The starting design is a 125-residue nanobody modelled against the glutaredoxin-like protein NrdH from Eubacteriales. All structures and binding effects described here are computed, and none has been measured.

Target sequence: MEKVIVYTSNSCTYCTAVKNYLKQNDVEFEERNVSKPEYRKELINLGFMSVPVLKIGDEVIKGFDINAINNSLGL

Starting nanobody: QVQLVESGGGSVQAGGSLRLSCAASGSTFSIKGGGWFRQAPGKEREGVAALLAFDGLTYYADSVKGRFTVSLDNAKNTVYLQMNSLKPEDTALYYCAALLLPRSLSDVSGGKMYWGQGTQVTVSA

Predicted starting complex, target first:
Amino acid sequence: MEKVIVYTSNSCTYCTAVKNYLKQNDVEFEERNVSKPEYRKELINLGFMSVPVLKIGDEVIKGFDINAINNSLGL
Amino acid sequence: QVQLVESGGGSVQAGGSLRLSCAASGSTFSIKGGGWFRQAPGKEREGVAALLAFDGLTYYADSVKGRFTVSLDNAKNTVYLQMNSLKPEDTALYYCAALLLPRSLSDVSGGKMYWGQGTQVTVSA
């Protein structure tokens, strides 16, 4: 399975929704909260200024896009 | 239709200053987060400075900290980059990027990223 990274922030309802969806589908993921400067740099250099953002292997998905997530993960 | 319009680029000698502006056209969208990227010939595009759409967070590349300041004017719907103490290595095509949200919405998850066409900054020794 591709490595899954979820970029989050402290006050992010859709981030919680994404994490719950991944857990319900038994998908392991690494959470990177952008309150930490190193993860903030990663988010910016991916071209985004909001969360959630998922990185699945080389693919980047903005927001809780179920269709894109399913396609990327083979769900 | 919404467009990001960049201005303020140009040529300057090392040690000089420039202020880049990036305005969102139209009255139906607001900038919720915005920033600047740059790309020099033969290099990958890099994030320079940004205001994130949440938590009051900012980003500055290590190479520009203390010299560049990003700001947002909500009334003018414009993102600025104040560039001081410019160096020849700051020479690049500078792109504005912004998260635009319809004024009818409050949740930034409904916003889209828009990109400007770029403005050239050239710093001579």

Numbering runs sequentially along each chain and follows no antibody scheme. The nanobody lays its CDR2 and framework against a target helix and the neighbouring loops. Its Phe37, Ala50, Leu52 and Tyr59 surround target Ile44, while Phe37 and Met113 meet target Met49. The backbones of nanobody Gly47, Thr58 and Gly111 hydrogen-bond to target Asn45, Arg40 and Lys62, respectively. Swaps always refer to the nanobody. Each variant is compared with the reference, the best design so far, which is initially this one.

Gly35Gln replaces a CDR1 glycine that grazes target Met49. The swap is predicted to diminish binding greatly, and no reliable pose emerges. There is probably too little room beside the methionine for a larger residue.

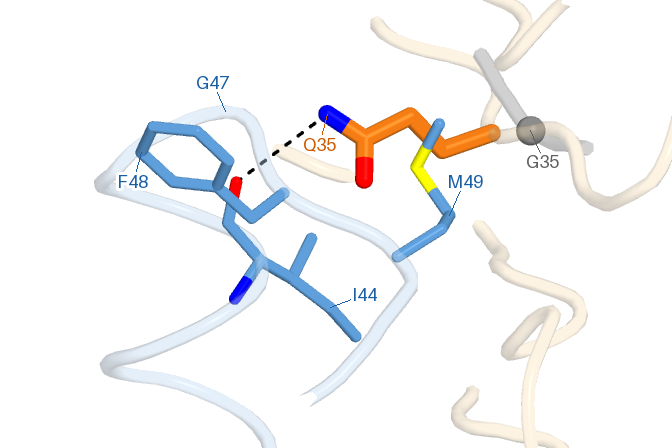
Gly35Gln near target Ile44, Gly47, Phe48 and Met49, with the old residue in gray, the new side chain in orange and target residues in blue. In every panel, a dashed line is a polar contact in that particular model; the text goes by what most predictions agree on, which may be fewer bonds.

Gly35Pro/Tyr59Asp/Ser109Gln alters the same glycine, a tyrosine lying against target Lys41 and Ile44, and a serine touching target Tyr14. Affinity is expected to fall sharply. The complex cannot be modelled with confidence; crowding at position 35 and loss of the aromatic cover over Ile44 are both plausible causes.

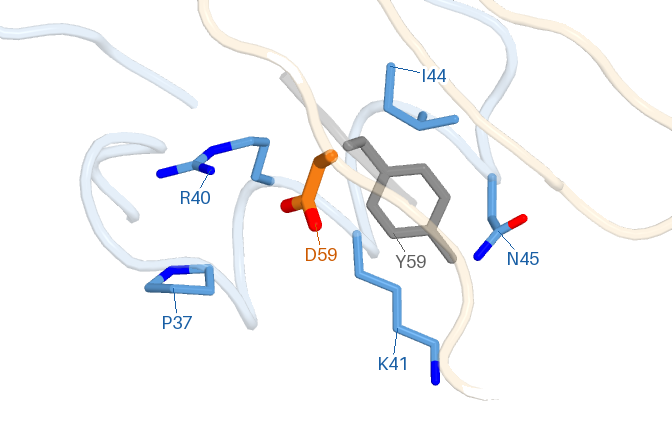
Tyr59Asp laid onto the earlier pose, near target Arg40, Lys41, Ile44 and Asn45.

Lys32Gln changes a CDR1 residue with no lasting target contact. It is predicted to boost binding, and the variant becomes the reference. The glutamine finds no steady partner either, but nanobody Asp55 and Asp107 gain hydrogen bonds to target Ser9 and Tyr14, respectively. The benefit seems indirect, perhaps from removing a positive charge near a site rich in basic residues.

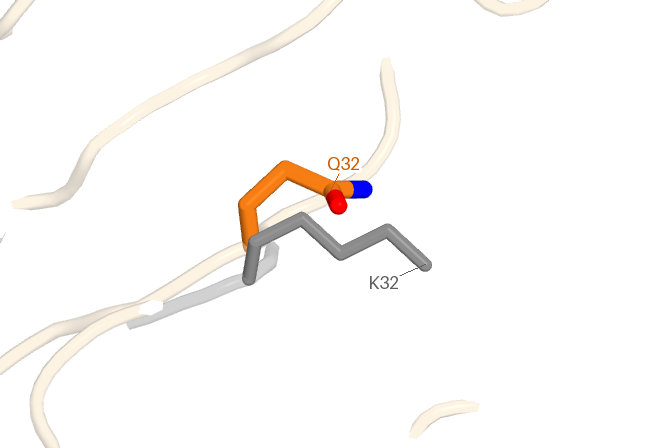
Lys32Gln, with no target residue close enough to draw.

Leu105Asp/Met113Thr pairs a CDR3 leucine that makes no steady contact with a methionine resting on target Phe48 and Met49. The combination is expected to reduce affinity. Asp105 stays unengaged, Thr113 only brushes target Gly47 and Met49, and nanobody Phe37 loses Met49. Thinner nonpolar cover may outweigh the contacts gained elsewhere, though either swap could be responsible.

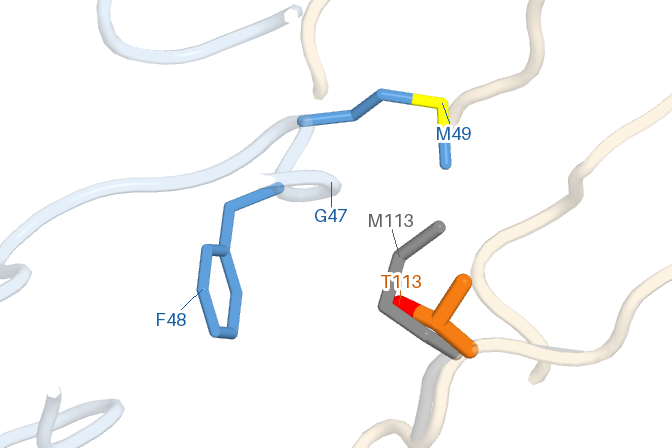
Met113Thr beside target Gly47, Phe48 and Met49.

Leu99Asp/Met113Thr combines that same methionine swap with one at a leucine that just reaches target Ser50 and Lys62. This pairing is predicted to boost binding, and both swaps enter the reference. Asp99 hydrogen-bonds to the target backbone at Met49 and Ser50 and to the Ser50 side chain, and it lies against Lys62. Thr113 keeps contact with target Phe48 and Gln32 now meets target Ser50, although nanobody Ala53 loses its backbone bond to Met49. A carboxylate suits a loop with exposed hydrogen-bond donors and a lysine nearby, making Asp99 the likelier contributor, but it is not tested alone.

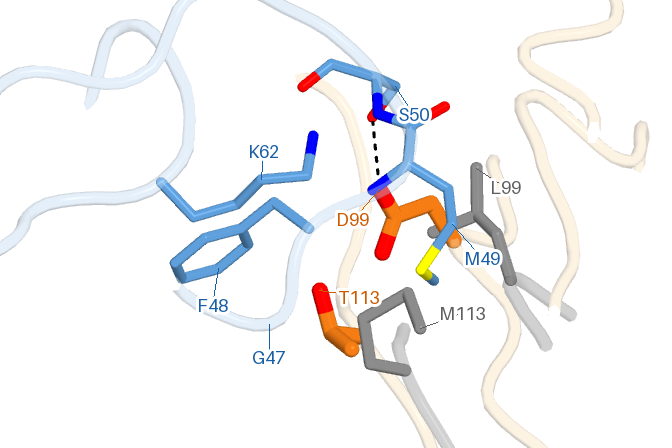
Leu99Asp/Met113Thr with target Gly47, Phe48, Met49, Ser50 and Lys62.

In Asp55Glu/Gly110Asn, the original aspartate hydrogen-bonds to target Ser9 and the glycine backbone to target Lys62. Predicted binding is essentially unchanged, so the reference stands. Glu55 keeps the Ser9 bond and extends to target Val51, while Asn110 has no stable contact. A gain and a loss may cancel, or both may be minor.

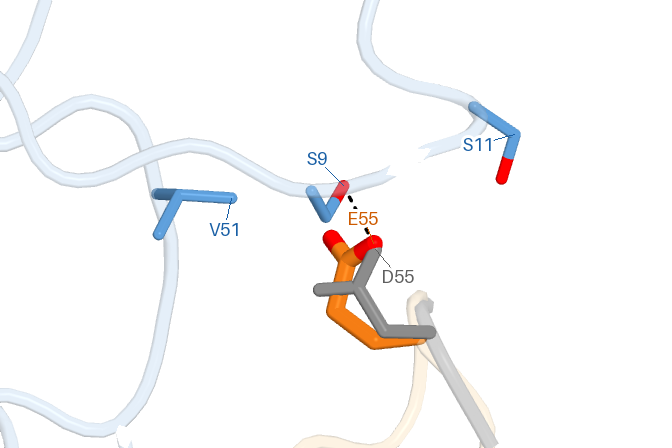
Asp55Glu near target Ser9, Ser11 and Val51.

Ala97Pro/Val108Asn/Ser109Thr changes an alanine set against target Met49 and CDR3 residues that skim target Tyr14, Gly63 and Phe64. A large reduction in affinity is expected. The pose shifts, none of the new residues holds a contact, and the nanobody's backbone bond to target Asn45 disappears. Proline may distort the strand leading into CDR3, though the other swaps could contribute.

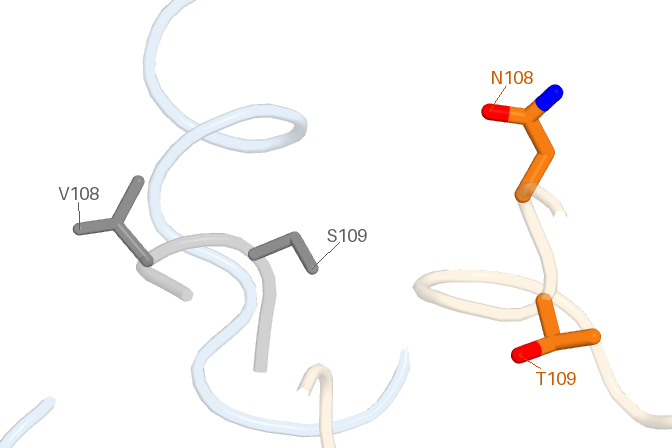
Ser109Thr and Val108Asn, with the old binder laid onto the new pose and no target residue near enough to draw.

Leu51Arg replaces a CDR2 leucine at the fringe of target Met49. The prediction is that it diminishes binding. Arginine makes the same faint contact, and nearby CDR2 residues gain some, but Asp99 sits less snugly against target Ser50 and Lys62, and Gln32 leaves Ser50. The long, charged side chain may change how the nanobody seats.

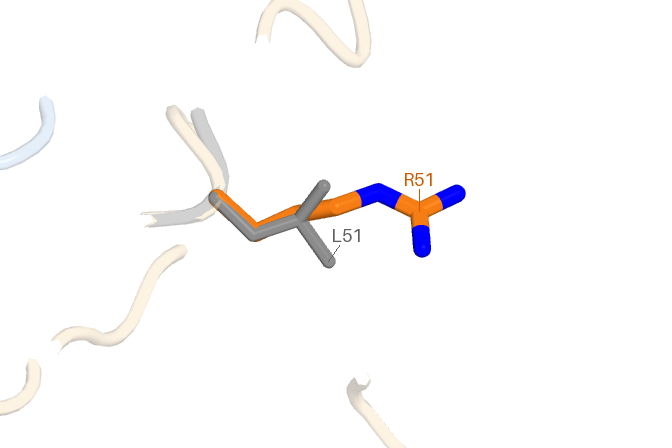
Leu51Arg, with no target residue within drawing range.

Asp55Glu/Ser109Gly/Gly110Asn revisits the residues bonded to target Ser9 and Lys62, adding a serine in light contact with target Gly63 and Phe64. Expected affinity stays about level, and the reference is kept. Glu55 touches Ser9 without a hydrogen bond, while Gly109 and Asn110 make only glancing contacts. The hydrogen bonds given up here appear dispensable.

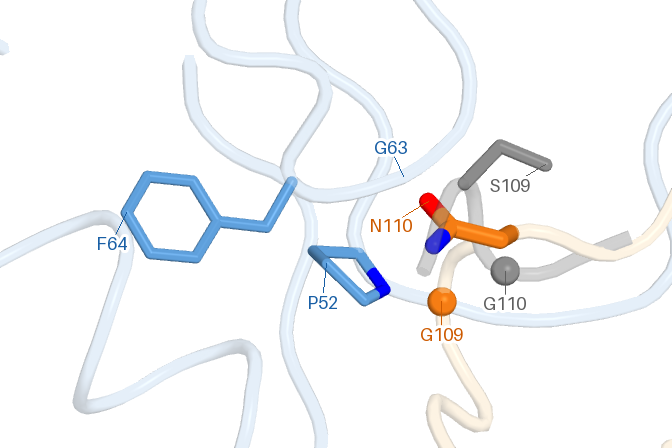
Ser109Gly and Gly110Asn near target Pro52, Gly63 and Phe64, with the old binder laid onto the new pose.

Ala97Val enlarges the alanine that lies against target Met49. This single swap is predicted to diminish binding severely. Valine still meets the methionine, but the surrounding contacts rearrange: nanobody Leu52 moves from Met49 to target Val34 and Ile44, Phe37 loses target Gly47, and Gln32 loses target Ser50. The fit is probably so close that even a small branched side chain displaces its neighbours.

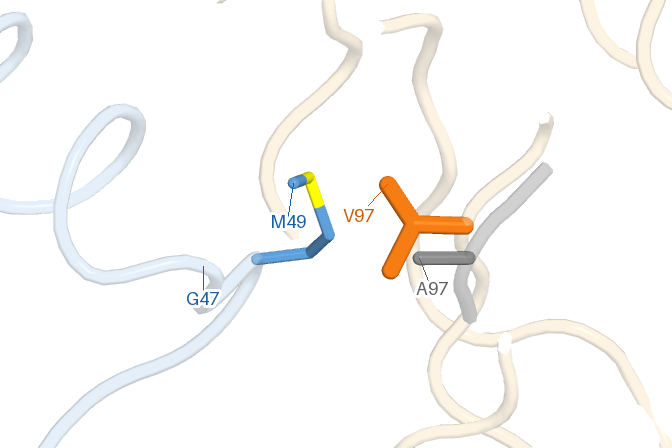
Ala97Val beside target Gly47 and Met49.

Leu52Glu/Leu57Thr/Ala97Gly changes the CDR2 leucines that flank target Arg40, along with the same alanine. Leu52 and Ala97 also touch target Met49, and Leu57 touches target Val34. The variant is expected to reduce affinity greatly, and it yields no dependable pose. Every swap removes nonpolar surface, which a possible salt bridge to Arg40 apparently cannot replace.

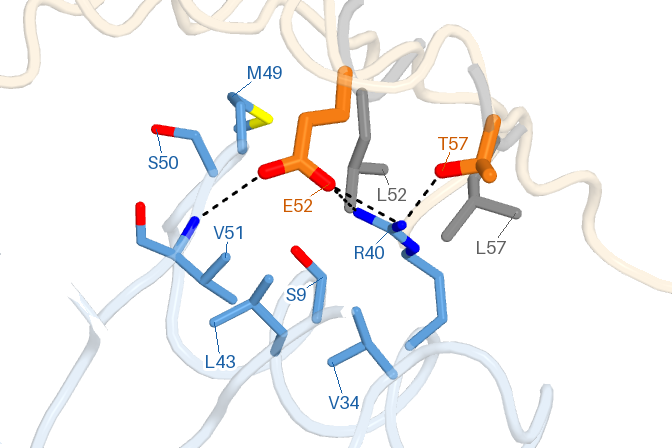
Leu52Glu and Leu57Thr near target Val34, Arg40, Leu43 and Met49.

Gly34Ala/Phe54Tyr alters a glycine grazing target Met49 and a phenylalanine that has no steady contact in the current reference. Together they are predicted to diminish binding. Ala34 remains peripheral, while Tyr54 settles against target Ser9, Ser50 and Val51 and bonds to the Val51 backbone. Nanobody Asp55 trades Ser9 for target Asn10 and Ser11, and Gln32 loses Ser50. The tyrosine may displace useful interactions, but the contacts do not clearly explain the decline.

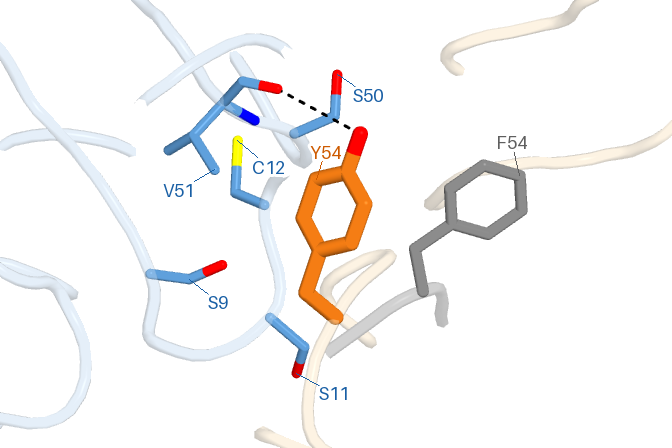
Phe54Tyr among target Ser9, Ser11, Cys12, Ser50 and Val51.

Ser109Gly on its own removes a side chain that skims target Gly63 and Phe64. No appreciable change in affinity is expected, and the swap is not kept. Glycine brushes the same residues and target Lys62, suggesting that the serine contributes little.

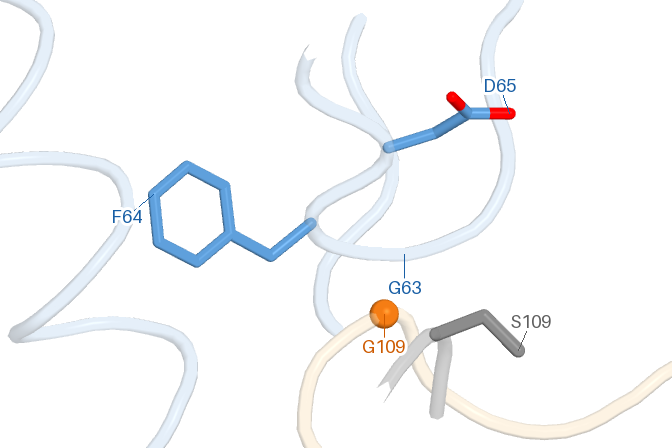
Ser109Gly near target Gly63, Phe64 and Asp65.

Gly33Phe/Leu52Tyr/Leu57Arg places larger residues at a glycine bordering target Met49 and at both leucines around target Arg40. Binding is predicted to diminish steeply, with no trustworthy pose to inspect. The rings may crowd Met49, and Arg57 would bring a like charge up to Arg40, but these effects cannot be separated.

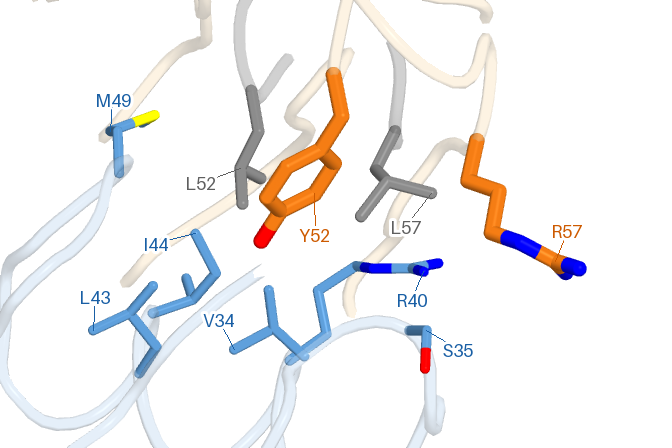
Leu52Tyr and Leu57Arg near target Val34, Arg40, Ile44 and Met49.

Gly34Ala/Ala53Ile/Asp55Glu involves the glycine at the edge of target Met49, an alanine now lacking steady contact, and the aspartate bonded to target Ser9. The set is expected to enhance affinity and becomes the reference. Glu55 lies against target Ser9 and Val51, Ala34 still only grazes Met49, and Ile53 has no lasting partner; nanobody Ala50 loses target Ile44. These contacts explain little, and the other variants containing Ala34 or Glu55 show no gain. The swaps may act together to steady the loops.

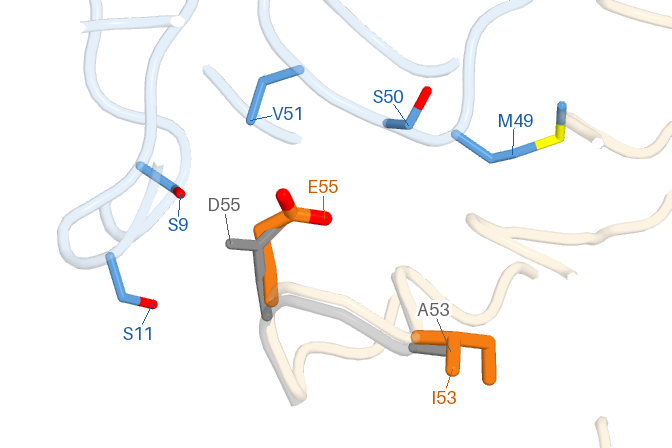
Asp55Glu and Ala53Ile near target Ser9, Ser11, Met49, Ser50 and Val51.

Asp99Val/Gly111Pro replaces the aspartate bonded to the target's Met49–Ser50 loop and a glycine lightly touching target Lys62. A marked drop in affinity is expected. Val99 retains only nonpolar contact with Met49, Pro111 stays marginal, and nanobody Gln32 loses both Ser50 and a hydrogen bond to Lys62. Loss of this polar network is the likely cause, although proline may also strain CDR3.

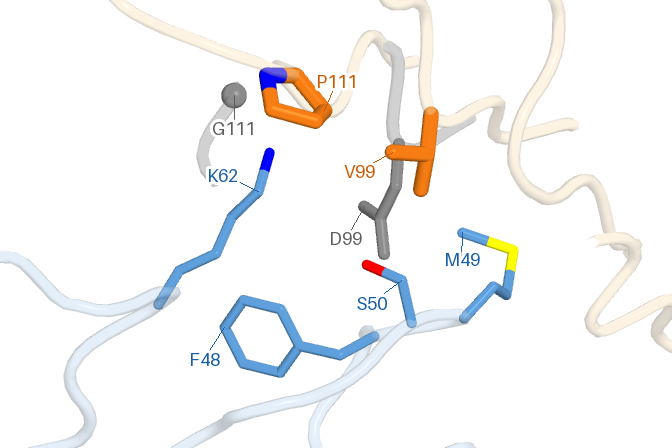
Asp99Val and Gly111Pro with target Phe48, Met49, Ser50 and Lys62.

Gly35Glu/Ala97Gly/Lys112Met changes a glycine and an alanine adjoining target Met49, plus a lysine that just reaches target Lys62. It is predicted to diminish binding heavily, and no credible pose is found. As in the other variants at position 35, lack of space is a reasonable inference, possibly compounded by losing the Ala97 methyl group.

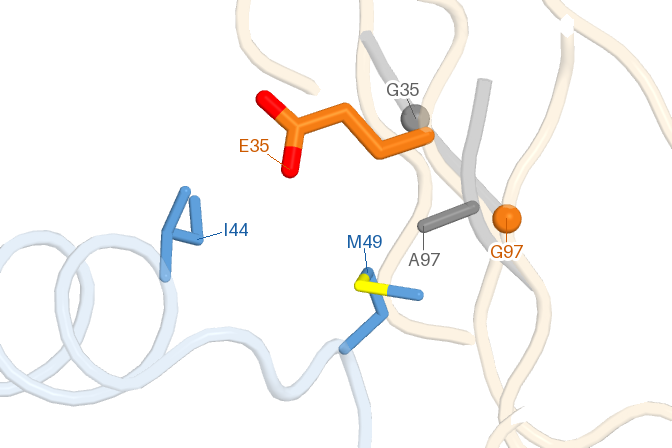
Gly35Glu and Ala97Gly near target Ile44 and Met49.

The best design overall carries Lys32Gln/Gly34Ala/Ala53Ile/Asp55Glu/Leu99Asp/Met113Thr. Its interface is modelled with confidence, and it is predicted to bind far better than the starting nanobody.

Final sequence: QVQLVESGGGSVQAGGSLRLSCAASGSTFSIQGAGWFRQAPGKEREGVAALLIFEGLTYYADSVKGRFTVSLDNAKNTVYLQMNSLKPEDTALYYCAADLLPRSLSDVSGGKTYWGQGTQVTVSA

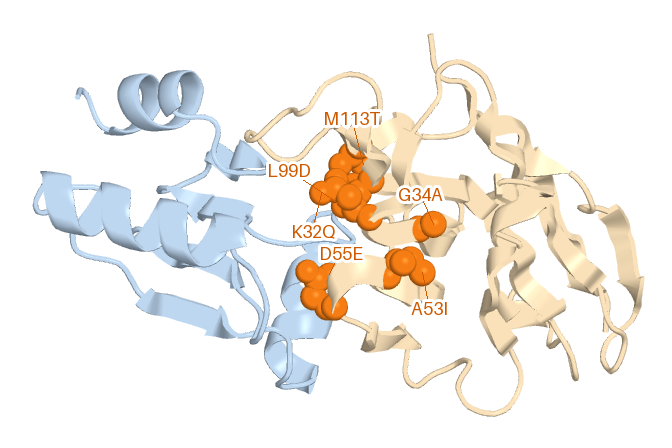
The final complex, with the target in pale blue, the nanobody in pale orange and side chains that differ from the start as orange spheres.

Against NrdH, the predictions favor a close nonpolar fit around target Met49 and Ile44, bordered by polar contacts. Nanobody Phe37 covers both residues, while Gly35 and Ala97 provide the small shapes that seem to be needed beside Met49. Leu52, Leu57 and Tyr59 supply nonpolar surface along target Val34, Arg40, Lys41 and Ile44, supported by backbone hydrogen bonds from nanobody Gly47 and Thr58. At target Met49, Ser50 and Lys62, the preferred partners are a short carboxylate at position 99 and a neutral glutamine at position 32. Position 55 accommodates either acidic residue, and position 109 accepts serine or glycine.

The predictions argue against enlarging position 35 or 97 and against arginine at position 51. With less certainty, because the swaps come in groups, they also disfavor glycine at 97, polar or bulky replacements for the leucines at 52 and 57, and giving up Tyr59 or Asp99. Added contacts appear to help little when they unsettle the fit around the target's Met49–Ser50 loop.